User: The target is a ricin B lectin domain-containing protein from Mycena.

Target sequence: MQLISNLSAAVTAATFLRILDFSKQNGFDLANGGCTDLTPVQSFAVAPVLNQRWTMTGGPTVFNIVSTCNTFLTYPGAQSGAIALRSQATTRSTATNWTVSLVNPAVSTGPWTIIDAVTNTALTSWDRHPDSALPDAPITLEERNATDTRQQFWFATF

Starting minibinder sequence: SYKVRFSDDDPGEEYDASDVDSMSLDEMRRVYNRLKKYKDKYGDDFVEYMSASAYSLYLALEKRLN

All structures and binding changes here are computed predictions, not measurements.

True or false: M to D at position 50 makes the binder hold the target less tightly than the starting design does.

Expert: True; predicted binding is far weaker. The binder's M50, in a loop, hydrogen-bonds through its backbone to target R128, but with aspartate no reliable pose emerges. Aspartate has the same backbone atoms, so its short, charged side chain probably suits the site poorly. The starting design remains the incumbent, the best so far.

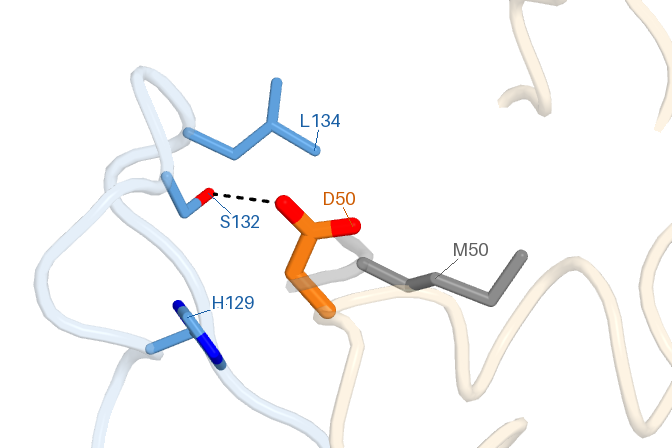
M to D at position 50 near target H129, S132 and L134, with the old side chain gray, the new one orange and target residues blue. In every panel, a dashed line is a polar contact in that particular model; the text goes by what most predictions agree on, which may be fewer bonds.

User: Should I expect Y to Q at position 55 with L to Q at position 59 to leave binding intact, or change it?

Expert: Change it, much for the worse, in the prediction. On the binder's third helix, Y55 hydrogen-bonds to the backbone of target R86 and rests against Q88, P138 and T140, while L59 meets target S87. The new complex is uncertain. Glutamines likely cannot supply the same nonpolar surface, though the two effects are inseparable here.

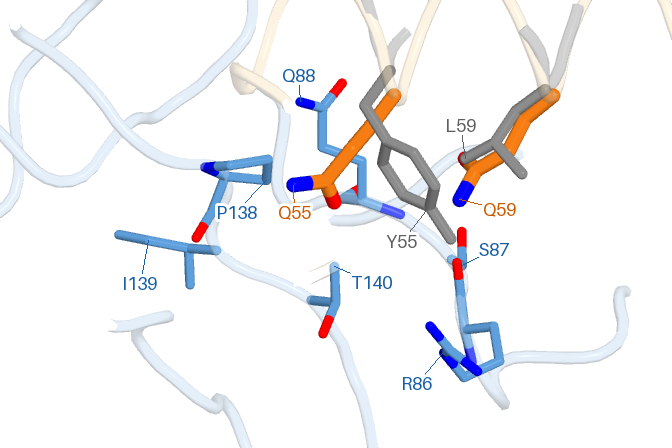
Y to Q at position 55 and L to Q at position 59, overlaid on the earlier pose near target R86, S87, Q88 and P138.

User: I'm deciding whether to order A to F at position 17 with S to D at position 56. Better or worse than the incumbent?

Expert: Worse; predicted binding drops. Position 17, in the binder's first helix, makes no lasting target contact with either residue. Position 56 only grazes target P40 and Q88 before and after. The binder's A52 does lose its packing against target Q42, which may contribute, but neither replacement can be singled out.

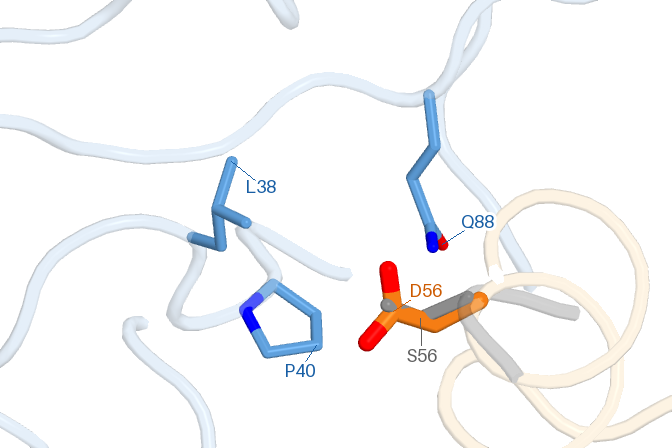
S to D at position 56 beside target L38, P40 and Q88.

User: In short, what is the expected effect of E to K at position 48?

Expert: It is expected to diminish binding greatly. The binder's loop residue E48 lies against target W126 and makes a backbone hydrogen bond to R128. With lysine, the binder has no dependable placement. A positive charge near that arginine may be unfavorable.

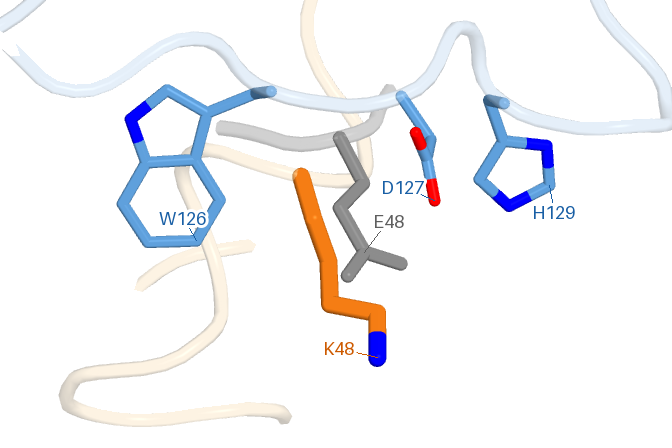
E to K at position 48 near target W126, D127 and H129.

User: True or false: D to S at position 8 with V to L at position 47 binds less tightly than the incumbent.

Expert: True, and by a wide predicted margin. Both are binder loop positions: D8 has no stable target contact, whereas V47 nestles against target W126 and P138. The variant yields no trustworthy pose. Leucine may be too long for that space, but the serine could also be responsible.

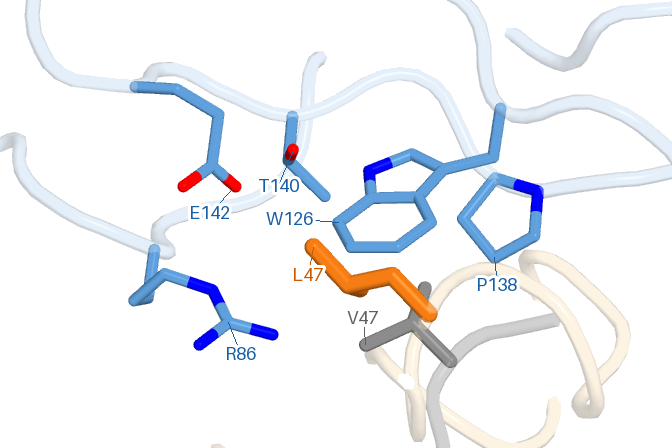
V to L at position 47, overlaid on the earlier pose near target W126, P138 and T140.

User: Does S to L at position 51 leave binding intact, or change it?

Expert: It changes predicted binding sharply for the worse. The binder's S51, just before the third helix, brushes target L134, D136 and P138. Leucine leaves the docking unresolved, perhaps because a bulky nonpolar group crowds a spot where a small polar one fits.

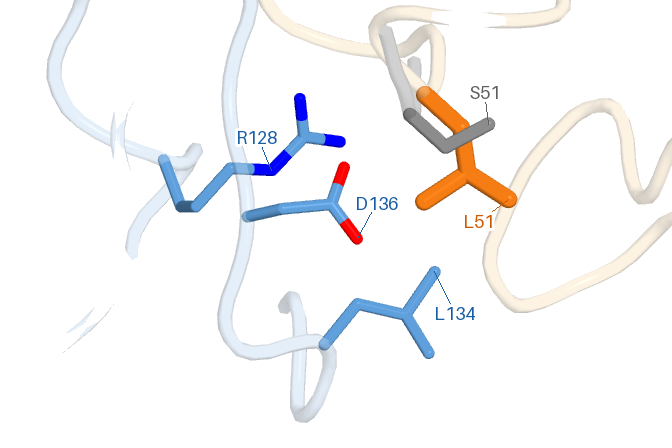
S to L at position 51 near target R128, L134 and D136.

User: If I order D to W at position 44 with M to L at position 50, does it bind better or worse?

Expert: Neither; predicted binding is about the same. In the binder's loop, W44 keeps the backbone hydrogen bond to target R86 and trades the aspartate's salt bridge for packing against that arginine. L50 keeps the backbone bond to target R128, and binder S56 gains a hydrogen bond to target Q88. Leucine plausibly preserves methionine's nonpolar character. The incumbent stays.

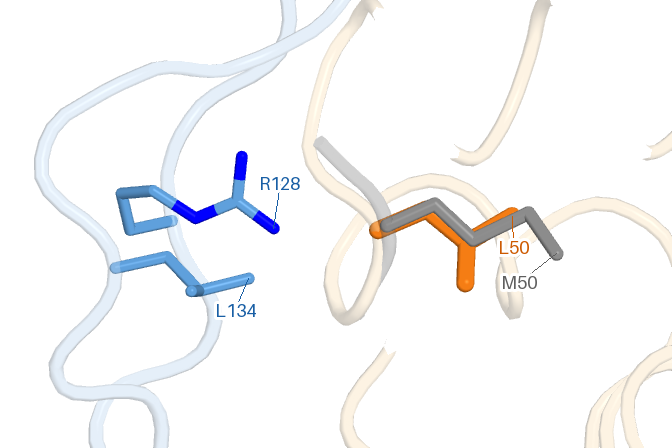
M to L at position 50 beside target R128 and L134.

User: What effect is expected from S to V at position 51?

Expert: A large loss of binding is expected. Serine's light contacts with target L134, D136 and P138 give way to an uncertain pose. Even valine is poorly tolerated, suggesting that this position needs serine's small size or its hydroxyl.

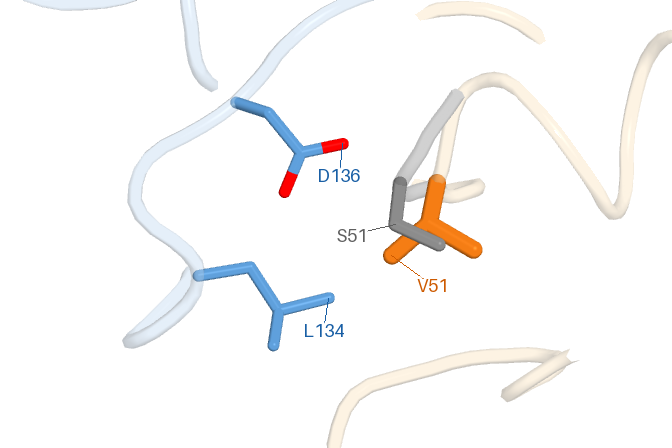
S to V at position 51 beside target L134 and D136.

User: True or false: V to I at position 47 with E to K at position 48 binds less tightly than the incumbent.

Expert: True; it is modelled as much weaker. Both original binder residues lean on target W126, and the variant has no credible pose. The lysine is already very damaging alone, so this says little about isoleucine.

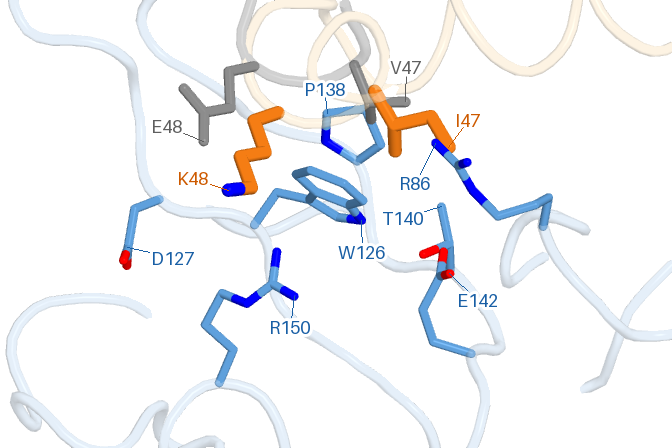
V to I at position 47 and E to K at position 48, overlaid on the earlier pose near target W126, D127 and P138.

User: Should I expect D to G at position 8 to preserve binding, or change it?

Expert: Change it, with a steep predicted decline. The binder's D8 has no persistent target contact, yet glycine leaves the complex ill-defined. The contacts do not explain this; glycine's flexibility might unsettle the loop.

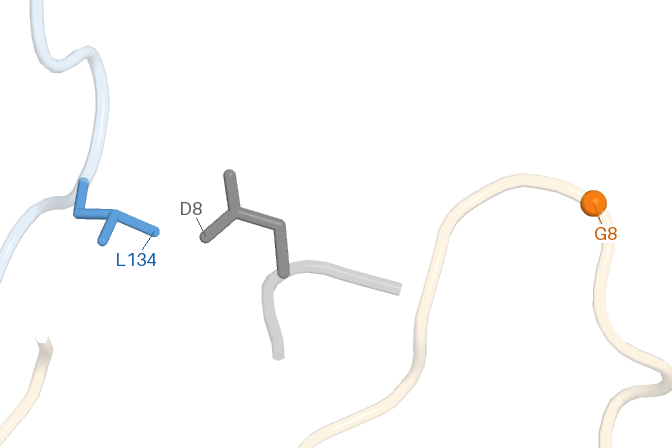
D to G at position 8, overlaid on the earlier pose near target L134.

User: I'm considering Y to Q at position 55 with K to I at position 63. Better or worse than the incumbent?

Expert: Much worse, by prediction. The binder's K63, on the third helix, has no regular target partner, while Y55 engages target R86, Q88, P138 and T140. Again no convincing pose forms. Losing the tyrosine is the likelier cause, although it is not isolated.

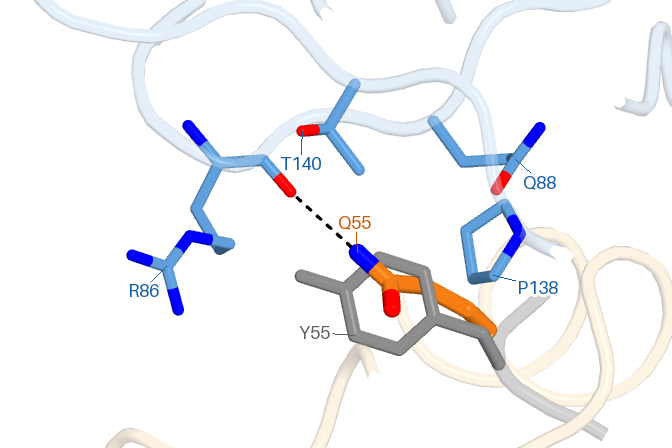
Y to Q at position 55 among target R86, Q88, P138 and T140.

User: Briefly, what is the expected effect of D to Q at position 8 with V to P at position 47?

Expert: It is expected to enhance binding. The binder's Q8 lightly touches target D131, S132, A133 and L134, where aspartate had no steady contact. P47 retains packing against target W126, though not valine's contact with P138. Glutamine's reach or proline's stiffening of the loop could help, and the credit cannot be divided. Both carry forward in the new incumbent.

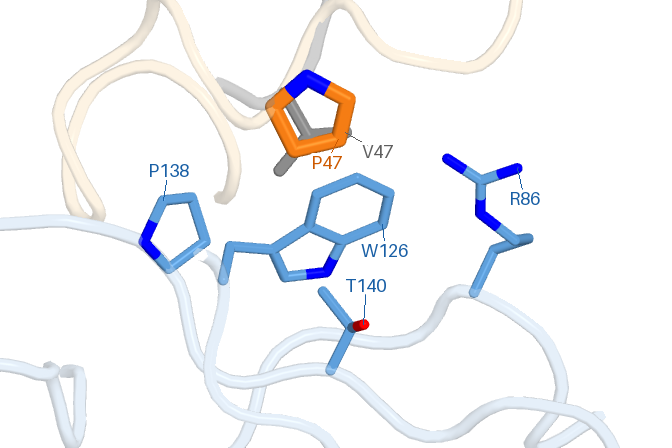
V to P at position 47 near target R86, W126, P138 and T140.

User: True or false: M to K at position 50 with S to Y at position 51 binds less tightly than this incumbent.

Expert: True; predicted binding falls a long way. The binder's M50 bonds through its backbone to target R128, and S51 skims R128, L134, D136 and P138. The variant cannot be placed with confidence. Charge at 50 and bulk at 51 both echo earlier losses, so either could be responsible.

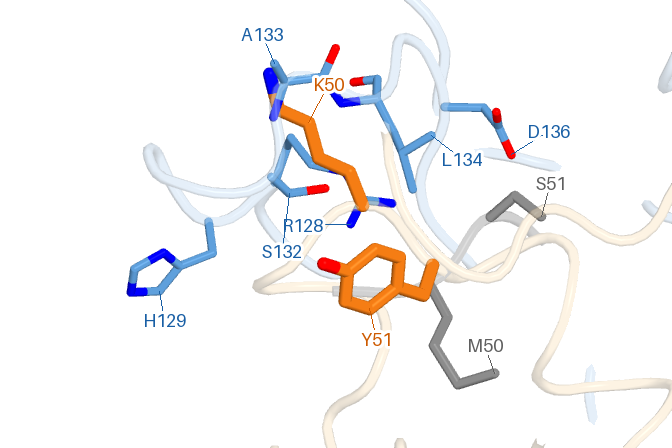
M to K at position 50 and S to Y at position 51, overlaid on the earlier pose near target R128, L134 and D136.

User: Will R to F at position 5 with A to F at position 52 leave binding intact, or change it?

Expert: Change it, greatly for the worse, as computed. The binder's loop residue R5 rests on target L134. Its A52, in the third helix, sits against target Q42 and makes a backbone hydrogen bond to D136. No dependable pose survives. A ring may not fit alanine's space, though losing the arginine may also matter.

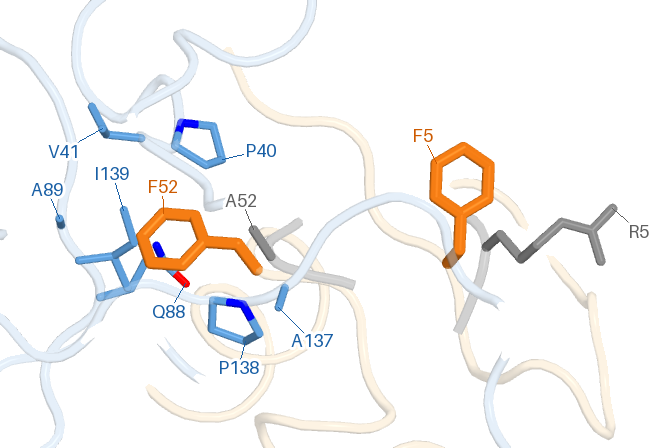
R to F at position 5 and A to F at position 52, overlaid on the earlier pose near target P40, Q88 and P138.

User: Before I order F to V at position 46, does it bind better or worse than the incumbent?

Expert: Better; predicted binding improves. The binder's loop residue F46 only grazes target R86, and valine has no consistent target contact, so the contacts do not account for the gain. A smaller side chain might let the loop settle more comfortably. V46 joins Q8 and P47 in the new incumbent.

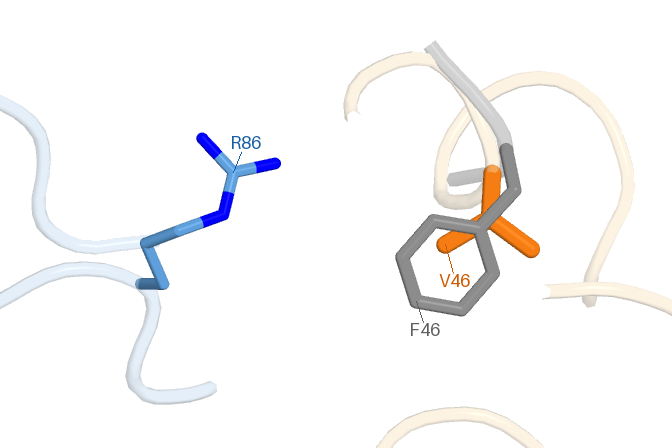
F to V at position 46 near target R86.

User: What is the expected effect of Y to N at position 2 with Y to M at position 55?

Expert: Binding is expected to diminish severely. The binder's Y2, in a loop, just brushes target N32, while Y55 has its hydrogen bond to the backbone of target R86 and its broad packing. The resulting pose is unreliable. Methionine lacks both ring and hydroxyl, a plausible cause, though the asparagine may contribute.

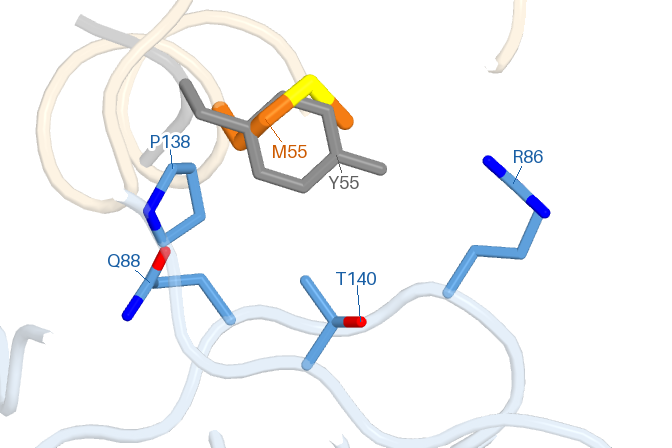
Y to M at position 55, overlaid on the earlier pose near target R86, Q88, P138 and T140.

User: True or false: A to Q at position 60 binds less tightly than the incumbent.

Expert: True, it is predicted to bind less tightly. The binder's A60, in the third helix, has no sustained target contact, and glutamine just reaches target L38. A polar amide probably gains little beside leucine, but so faint a contact does not clearly explain the drop.

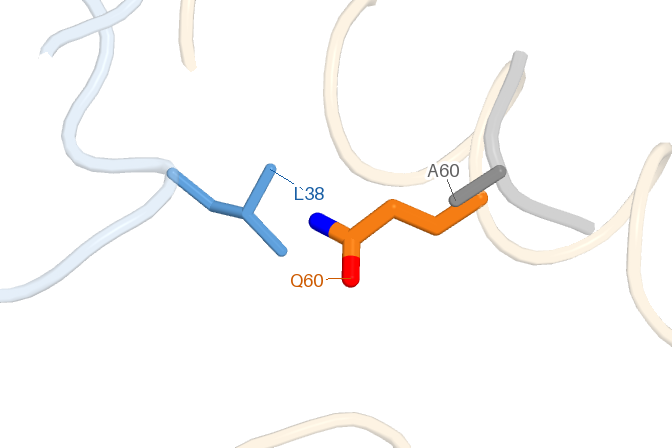
A to Q at position 60 beside target L38.

User: Should I expect S to E at position 7 to leave binding intact, or change it?

Expert: Change it, and heavily for the worse, in the model. The binder's loop residue S7 lightly touches target L134, and with glutamate no clear pose emerges. A longer, charged side chain may sit badly beside that nonpolar residue.

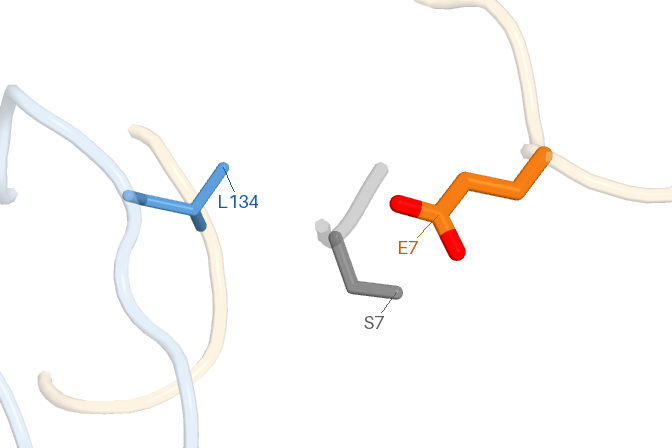
S to E at position 7, overlaid on the earlier pose near target L134.

User: I'm weighing L to S at position 59. Better or worse than the incumbent?

Expert: Far worse; predicted binding drops. The binder's L59 lies against target S87 and Q88, and serine leaves the placement in doubt. Together with the earlier design containing glutamine here, this suggests a need for nonpolar bulk, even against polar target residues.

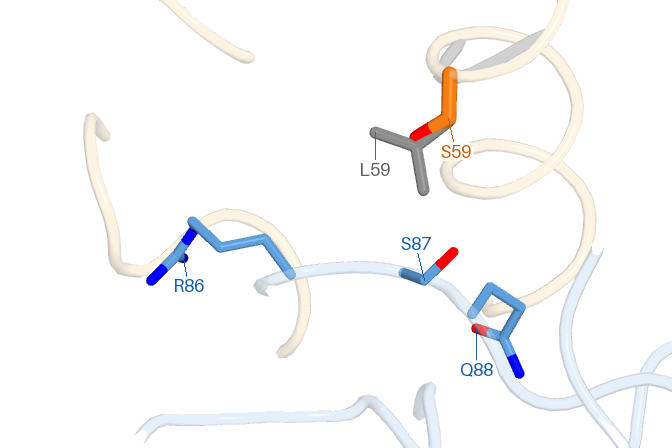
L to S at position 59, overlaid on the earlier pose near target R86, S87 and Q88.

User: Which design is best overall, and what does this target want from a binder?

Expert: The best carries D to Q at position 8, F to V at position 46 and V to P at position 47. It is predicted to bind far better than the start, with a confidently modelled interface.

Final sequence: SYKVRFSQDDPGEEYDASDVDSMSLDEMRRVYNRLKKYKDKYGDDVPEYMSASAYSLYLALEKRLN

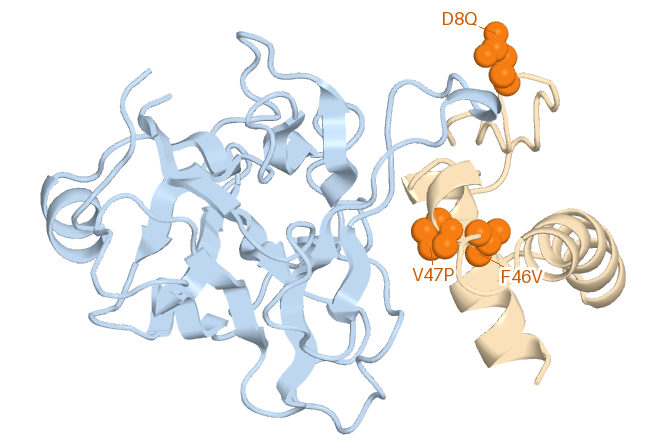
The whole final complex, with the target pale blue, the binder pale orange and side chains that differ from the start as orange spheres.

The predictions favor a binder loop that follows the target closely: P47 against target W126 and, in this final model, P138; E48 against W126, with backbone bonds to R128 and H129; Y49 packing and hydrogen-bonding with H129; and nonpolar methionine or leucine at 50, bonding through its backbone to R128. Position 44 meets target R86 with either aspartate or tryptophan, and valine is preferred to phenylalanine at 46.

On the third helix, they favor small A52 against target Q42, Y55 reaching R86, Q88, P138 and T140, and nonpolar L59 on S87 and Q88. Binder R5 and Q8 add packing against target L134 and A133. The support for Q8, P47, R5, A52 and Y55 comes from contacts and paired replacements only.

The predictions disfavor charge at binder position 50, lysine at 48, larger residues at 51, polar residues at 59, glutamate at 7, glycine at 8 and glutamine at 60.